# Swaps on a minibinder for a sugar phosphate isomerase/epimerase

The target is a sugar phosphate isomerase/epimerase from Novosphingobium; the sequence shown may be one domain of it.

Target sequence: MEPDALDRLAIEFICAFGMPPVDFVRMATSLDVSRIGMAPAPITDNPHGFPAWDLRQDPALVRDMKAALGDSGISLAQGEGFLIMPGLEIADSEPLLDIFVELGAPMVNAVSLEQDRPRAIGQFAKLAEMAEARGMNATLEFMPLMWPATIVEADAFVIESSAANGKLMLDAMHLYRSGGSEADLAAIDPAHIGYAQLCDVPMPEGCAPPPPEQMGSYGEEARQERRRPGDGDLPLDRFLAAVPRDVTIGLETPIFSKAKAGVAPIDAIRPCVEAALSLLAALD

Starting binder, 85 residues: MSEEIEEFFEELLELLDEDEVDEELEDLLREAIRQLAMFEFLLGIIEVAGKNGLVDGKEFESFKRDLLQDFEDLKKEFRKRRKKR

Predicted starting complex, target first:
Amino acid sequence: MEPDALDRLAIEFICAFGMPPVDFVRMATSLDVSRIGMAPAPITDNPHGFPAWDLRQDPALVRDMKAALGDSGISLAQGEGFLIMPGLEIADSEPLLDIFVELGAPMVNAVSLEQDRPRAIGQFAKLAEMAEARGMNATLEFMPLMWPATIVEADAFVIESSAANGKLMLDAMHLYRSGGSEADLAAIDPAHIGYAQLCDVPMPEGCAPPPPEQMGSYGEEARQERRRPGDGDLPLDRFLAAVPRDVTIGLETPIFSKAKAGVAPIDAIRPCVEAALSLLAALD
Amino acid sequence: MSEEIEEFFEELLELLDEDEVDEELEDLLREAIRQLAMFEFLLGIIEVAGKNGLVDGKEFESFKRDLLQDFEDLKKEFRKRRKKR
Repeated sequence: MEPDALDRLAIEFICAFGMPPVDFVRMATSLDVSRIGMAPAPITDNPHGFPAWDLRQDPALVRDMKAALGDSGISLAQGEGFLIMPGLEIADSEPLLDIFVELGAPMVNAVSLEQDRPRAIGQFAKLAEMAEARGMNATLEFMPLMWPATIVEADAFVIESSAANGKLMLDAMHLYRSGGSEADLAAIDPAHIGYAQLCDVPMPEGCAPPPPEQMGSYGEEARQERRRPGDGDLPLDRFLAAVPRDVTIGLETPIFSKAKAGVAPIDAIRPCVEAALSLLAALD
Repeated sequence: MSEEIEEFFEELLELLDEDEVDEELEDLLREAIRQLAMFEFLLGIIEVAGKNGLVDGKEFESFKRDLLQDFEDLKKEFRKRRKKR
């Protein structure tokens, strides 16, 4: 049974540039979107001047967010903020998993900044083990300039981890900017796809990896300056057609230039939600 | 510190645009640019993570220090290889 486009779409927290959690739940309700991605604390610059908050340091805020989710019928689609990097032990993130359990997340997402490949795989395996004990999947997000950089490398990474609940997080920007295609995605076992993120970005003519002059800005673009679906060059109709139909689509469209210009978060996000729903509706 | 990274980036891009870049120099430049982009990407992520408390202050400073050392090592290796050609 295929979910409706509204039931499939989530709004990723990065879109809101650090909006406090209860406000973010209320905004999703106002956008008629039933699912959200969530981080434990802001993961961008703060162009809107929101007050500081941290779910890890504020049990009352966790309770307030849980109540807001229950009252609105909004659910978490994924929890993020898990970093694999030198000098960190992913096992120390176990309390964050417990926060996401309380908030009802079905999966958590990790990014690896670790150059030691066996260590990166081992840390992901540990995260997946802790997530499995809590009834959750763990996803790994690949991106250019890092390892794993491509969907093929990321699938091999997760297979090597031996984590049955380990899956891929597919960001459309990262798939195409790493030289991948919807054909590469279609060749992956659909059971390995845990979550997909929708955005748009420019694609310089004929260049799969970013051209040299744009490589230094990739991280800033990814974190803060995505485009509304349809405003860039990604083949999003083919992307969505290749993503398994039971996989959640998280809208990841932070647009810092609009936030800096004073556009309210809901006004920046609504056109992106509308574009995403139109693309999802066209799949049928 | 980002000024030093940006200056080196500009140096590499200027060399890449020169009329008489042979294949061996072009490969060296593109690899150096890729590594430099990786350092800037990692620094950007870790600075946001440190600012927002996603990483402890000591772990943030240790990782940042190691990245800046890798950047200095890249500059030395690039200049060493360029002299050999």

Every structure here is computed, and each swap's effect comes from comparing how a prediction model rates the interface with and without it; nothing was measured.

## N to Y at position 52

True or false: swapping N to Y at position 52, near the end of the binder's second helix, would cost the binder some of its binding to the target.

Result: True, binding is predicted to be lost. In the starting design, the N52 side chain hydrogen-bonds to the backbone of the target's P42 and packs against that residue. Y is much bulkier and may not fit where N does, but the model gives no reliable placement for the mutant, so this is only an inference. The starting design remains the running best.

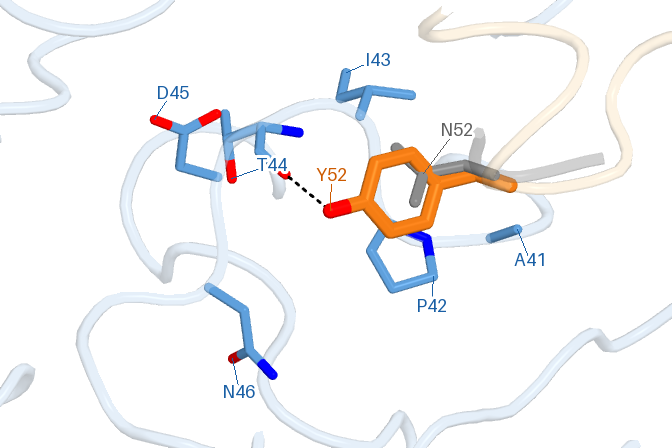
Close-up of N to Y at position 52 with target residues including A41, P42 and I43; the old side chain is gray, the new one orange and the target blue. Throughout, dashed lines are the polar contacts of just the one model drawn; a bond that most other predictions lack is treated as absent in the text.

## A to W at position 37, with F to E at position 63

Can you tell me whether swapping A to W at position 37 (second helix) and F to E at position 63 (third helix) together improves or worsens binding to the target?

Result: It worsens it, by a large predicted margin. A37 is a small residue resting on the target's L145 and M215, while F63 covers M85 and P86. A negative charge suits that second, greasy patch poorly, which may be part of the trouble. The mutant's interface isn't modelled with confidence, and the pair can't be split into separate effects. The starting design is still the one to beat.

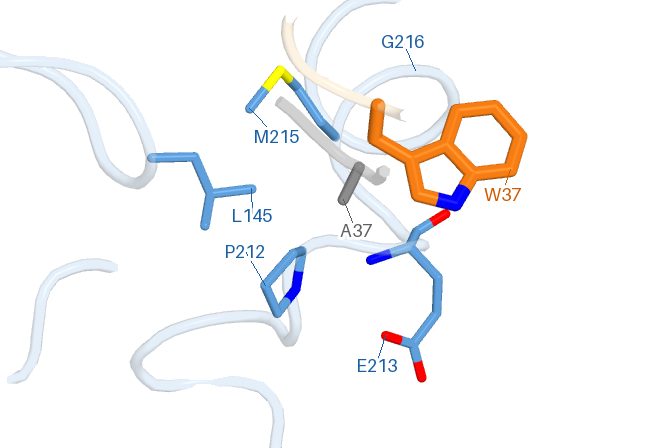
Close-up of A to W at position 37, with target residues L145, P212, E213, M215 and G216.

## L to M at position 54

Does swapping L to M at position 54, in the loop after the second helix, render the binder less effective at binding the target?

Result: Yes, less effective, by prediction. L54 touches the target's P40. M is also greasy, only longer and more flexible, so polarity doesn't account for the loss. With no trustworthy pose for the mutant, the contacts leave the result unexplained. The starting design is kept.

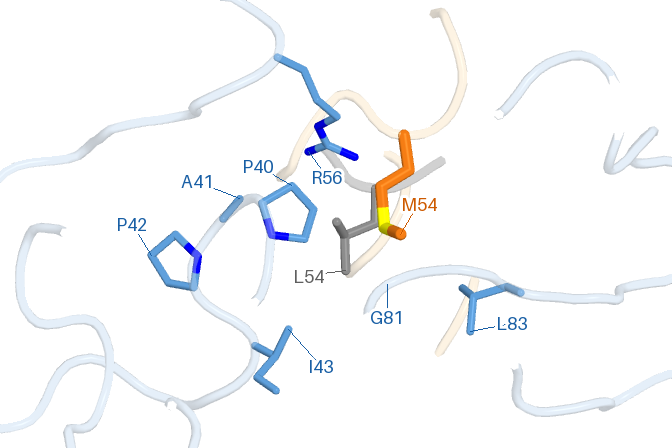
Close-up of L to M at position 54, with target residues including P40, I43, R56 and L83.

## G to D at position 44

Can the mutant with G to D at position 44, midway along the second helix, out-bind the running best?

Result: Yes, it can, according to the prediction. G44 has no side chain and makes only slight contact with the target's R223. D44 forms a salt bridge with R223 and packs against G219. Nearby, the binder's M38 gains contact with L145, F41 with Y218 and V48 with R223. The likely reason is charge: a negative side chain now faces a positive one. D44 is carried forward in the new running best.

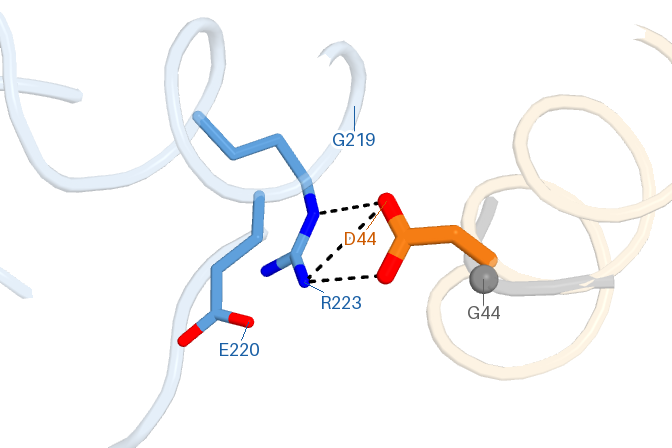
Close-up of G to D at position 44, with target residues G219, E220 and R223.

## F to M at position 9

True or false: swapping F to M at position 9, in the first helix, would cost the binder some of its binding to the target.

Result: False; binding is predicted to be retained. F9 packs against the target's G216, and M9 holds no lasting contact with the target at all. Since losing that contact changes so little, F9 probably contributes little to binding. The swap isn't adopted, and F9 stays.

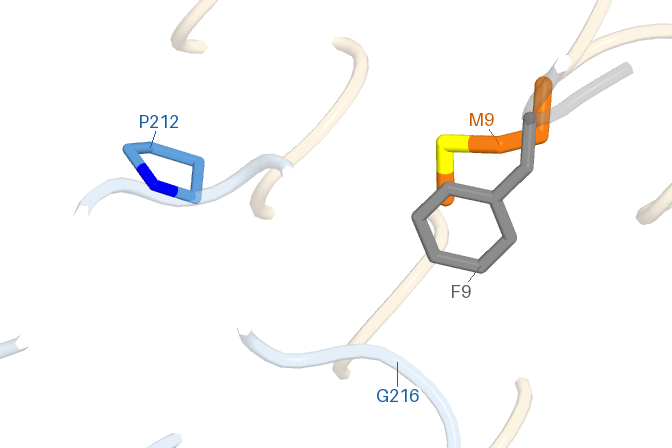
Close-up of F to M at position 9, with target residues P212 and G216.

## V to E at position 48

Can you tell me whether swapping V to E at position 48, in the second helix, improves or worsens binding to the target?

Result: It worsens it, and the predicted loss is large. V48 lies against the target's I43 and R223. E could in principle pair with R223, but it would also set a charge beside greasy I43, a plausible reason for the loss. The model can't place the mutant securely enough to confirm this. V48 stays in the running best.

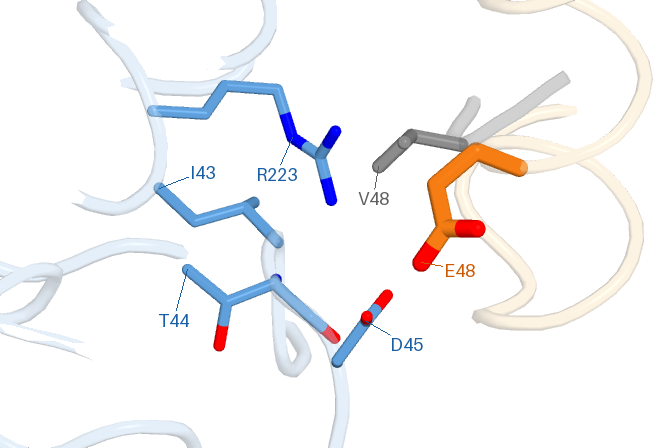
Close-up of V to E at position 48, with target residues I43, T44, D45 and R223.

## L to F at position 54

Does swapping L to F at position 54, the loop position tried earlier with M, render the binder less effective at binding the target?

Result: No, more effective, the model predicts. In the running best, L54 only grazes the target's P40, I43 and R56. F54 packs firmly against all three and also reaches A41 and G81. The larger, aromatic side chain probably helps by covering more of this pocket. F54 joins D44 in the new running best.

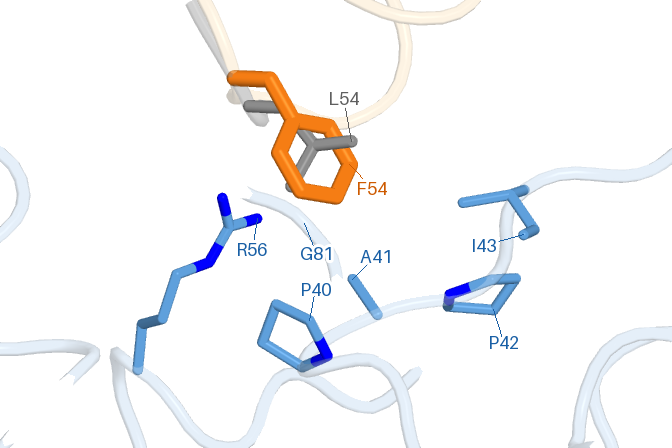
Close-up of L to F at position 54, with target residues P40, A41, P42, I43, R56 and G81.

## A to F at position 37, with L to F at position 42

Can the mutant with A to F at position 37 and L to F at position 42, both in the second helix, out-bind the running best?

Result: No, it is predicted to fall short. Yet contacts are mostly added: F37 keeps the target's L145 and M215 and gains P209, while F42 keeps L113 and M146 and gains Q115. The binder's F63 also picks up L113, and F9 loses G216. Two bulky rings may crowd the helix, but the contacts don't show it, nor which swap is to blame. Neither is kept.

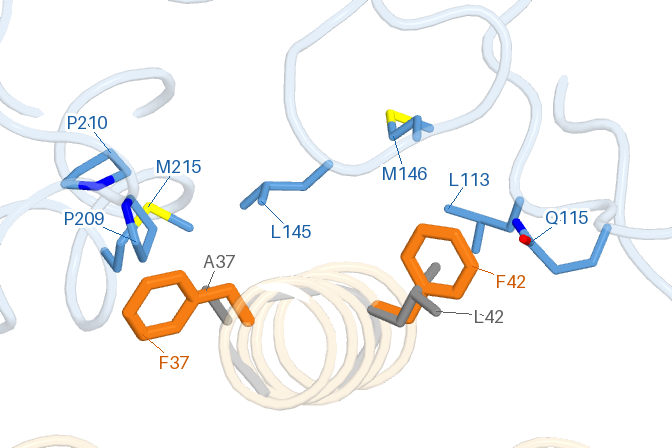
Close-up of A to F at position 37 and L to F at position 42, with target residues including L113, L145, M146, P209 and M215.

## E to F at position 40, with F to L at position 63

True or false: swapping E to F at position 40 (second helix) and F to L at position 63 (third helix) together would cost the binder some of its binding to the target.

Result: True, and much binding is predicted to be lost. E40 just brushes the target's G216, whereas F63 packs against M85 and P86. Losing the aromatic ring at 63 could matter more, but this pair can't prove it, and the mutant has no dependable pose. Both original residues stay.

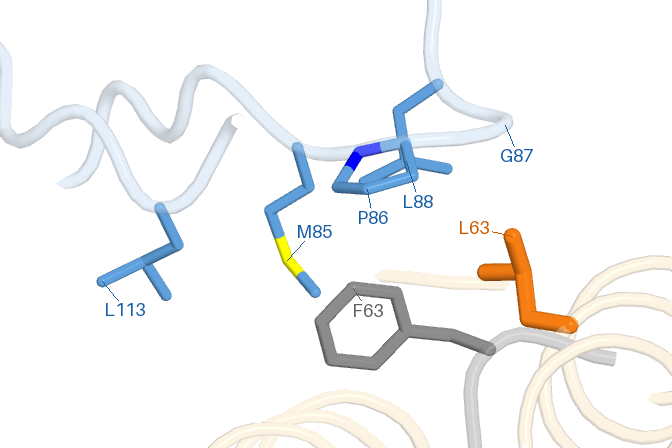
Close-up of F to L at position 63, with target residues M85, P86, G87, L88 and L113.

## D to E at position 44

Can you tell me whether swapping D to E at position 44, where the running best already carries a new residue, improves or worsens binding to the target?

Result: Neither; the prediction looks neutral. Both side chains make the salt bridge with the target's R223, and both sit near the like charge of E220. E44 adds packing on G219, E220 and R223, plus a hydrogen bond to the backbone of E220. The shared negative charge may be what counts, with the extra reach adding little. D44 is retained.

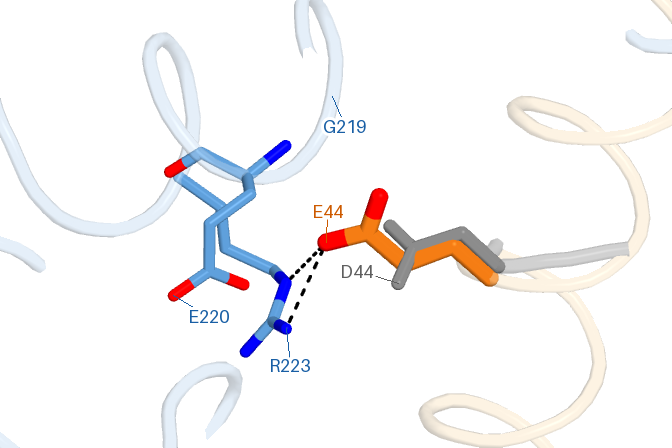
Close-up of D to E at position 44, with target residues G219, E220 and R223.

## N to D at position 52

Does swapping N to D at position 52, a near match in size, render the binder less effective at binding the target?

Result: Yes, far less effective, by prediction. N52's side-chain hydrogen bond to the backbone of the target's P42 disappears, as does the bond from N52's own backbone to R56. D52 barely meets P42, D54 and R56. Further along the helix, A37 and F41 both lose L145, though M38 and F41 gain other contacts. Losing the bond to P42 is a likely cause. N52 stays.

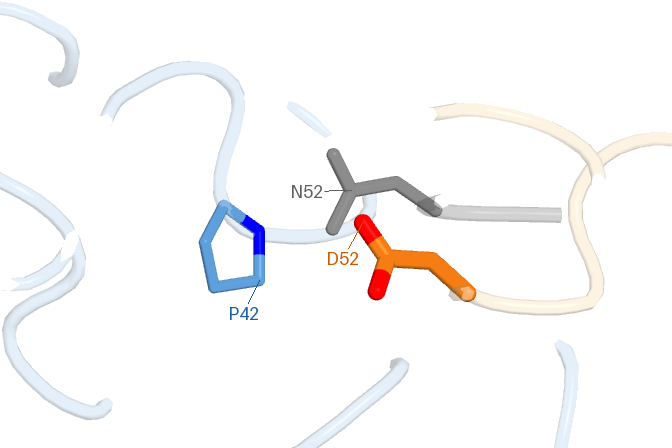
Close-up of N to D at position 52, with target residue P42.

## F to M at position 54

Can the mutant with F to M at position 54, replacing the ring now in the running best, out-bind it?

Result: No, it is predicted to fall short. F54 packs against the target's P40, A41, I43, R56 and G81; M54 keeps only G81 and adds L83. The hydrogen bond from N52 to P42 is lost too. M is greasy but has no broad ring, which probably explains the weaker coverage. F54 stays.

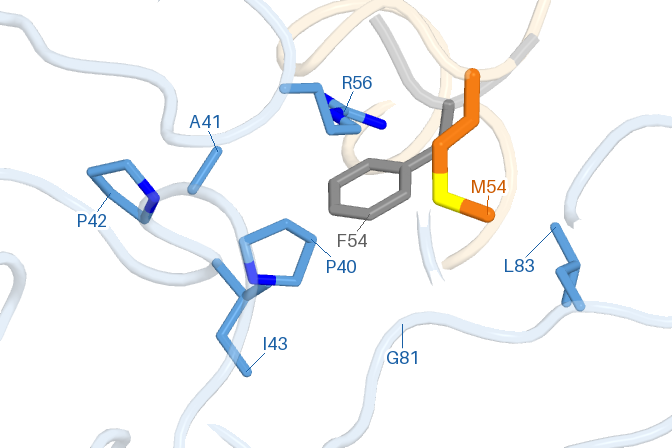
Close-up of F to M at position 54, with target residues including P40, I43, R56, G81 and L83.

## F to L at position 63

True or false: swapping F to L at position 63, this time alone, would cost the binder some of its binding to the target.

Result: True, with a large predicted loss. F63 packs against the target's M85 and P86; L63 meets G87 and L88 instead, and the whole binder shifts. F9 loses G216, A37 loses L145 and F41 loses M143. The smaller, non-aromatic side chain probably fills this site poorly. This swap alone is harmful, so the earlier pair's failure need not be blamed on position 40. F63 stays.

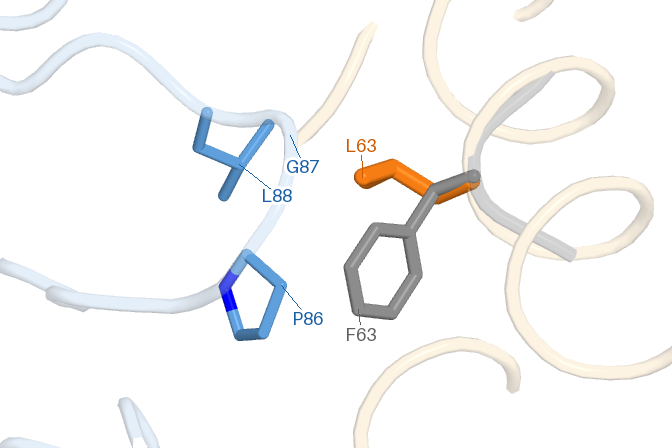
Close-up of F to L at position 63, the old binder laid onto the new pose, with target residues P86, G87 and L88.

## I to F at position 33, with L to R at position 42

Can you tell me whether swapping I to F at position 33 and L to R at position 42, both in the second helix, improves or worsens binding to the target?

Result: It improves it, by a large predicted margin. F33 keeps the target's P212 and adds E213. R42 gives up L113 but keeps M146, and its side chain hydrogen-bonds to the backbone of L145. Elsewhere, L16 gains E213, R30 gains P212 and F63 gains L113, while F9 loses G216. R42's new polar bond may help, but the two swaps were never separated. Both are carried forward.

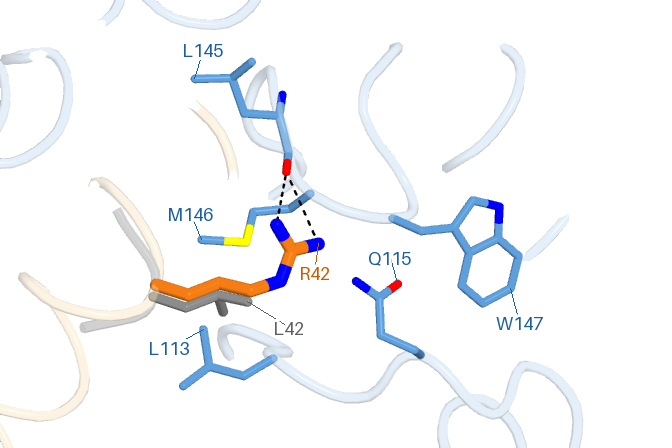
Close-up of L to R at position 42, with target residues L113, Q115, L145, M146 and W147.

## Which design comes out on top?

The last mutant is the overall best, predicted to bind far better than the starting design. It carries F33, R42, D44 and F54.

Final binder: MSEEIEEFFEELLELLDEDEVDEELEDLLREAFRQLAMFEFRLDIIEVAGKNGFVDGKEFESFKRDLLQDFEDLKKEFRKRRKKR

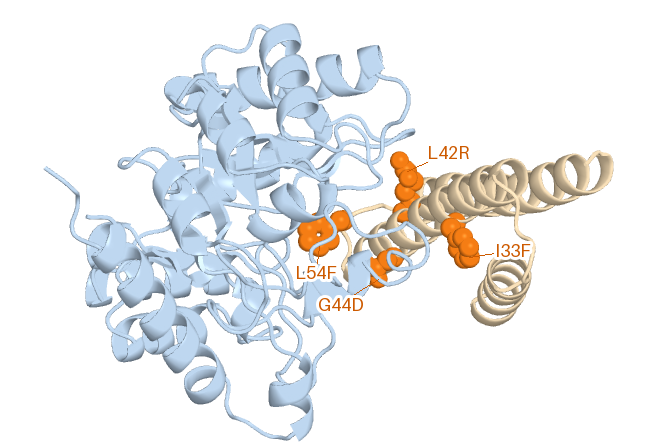
The whole final complex, with the target pale blue, the binder pale orange and the side chains that differ from the start shown as orange spheres.

## What does this target want from a binder?

The predictions favor a second helix that mixes greasy and polar side chains, followed by aromatic anchors. At position 54, a broad ring suits the pocket around the target's P40, I43 and R56; M does worse than either L or F. At 63, F suits M85 and P86, and L is a poor substitute. At 52, N is worth keeping for its bond to P42's backbone, since both Y and D lose out.

At 44, a negative charge pairs with R223, and D and E serve equally well. At 48, V is favored beside I43, and E is best avoided. F33 and R42 are favored together, their separate shares unknown. Large aromatics at 37 appear only in losing pairs, so caution there is sensible but unproven. Position 9 seems tolerant, at least of M.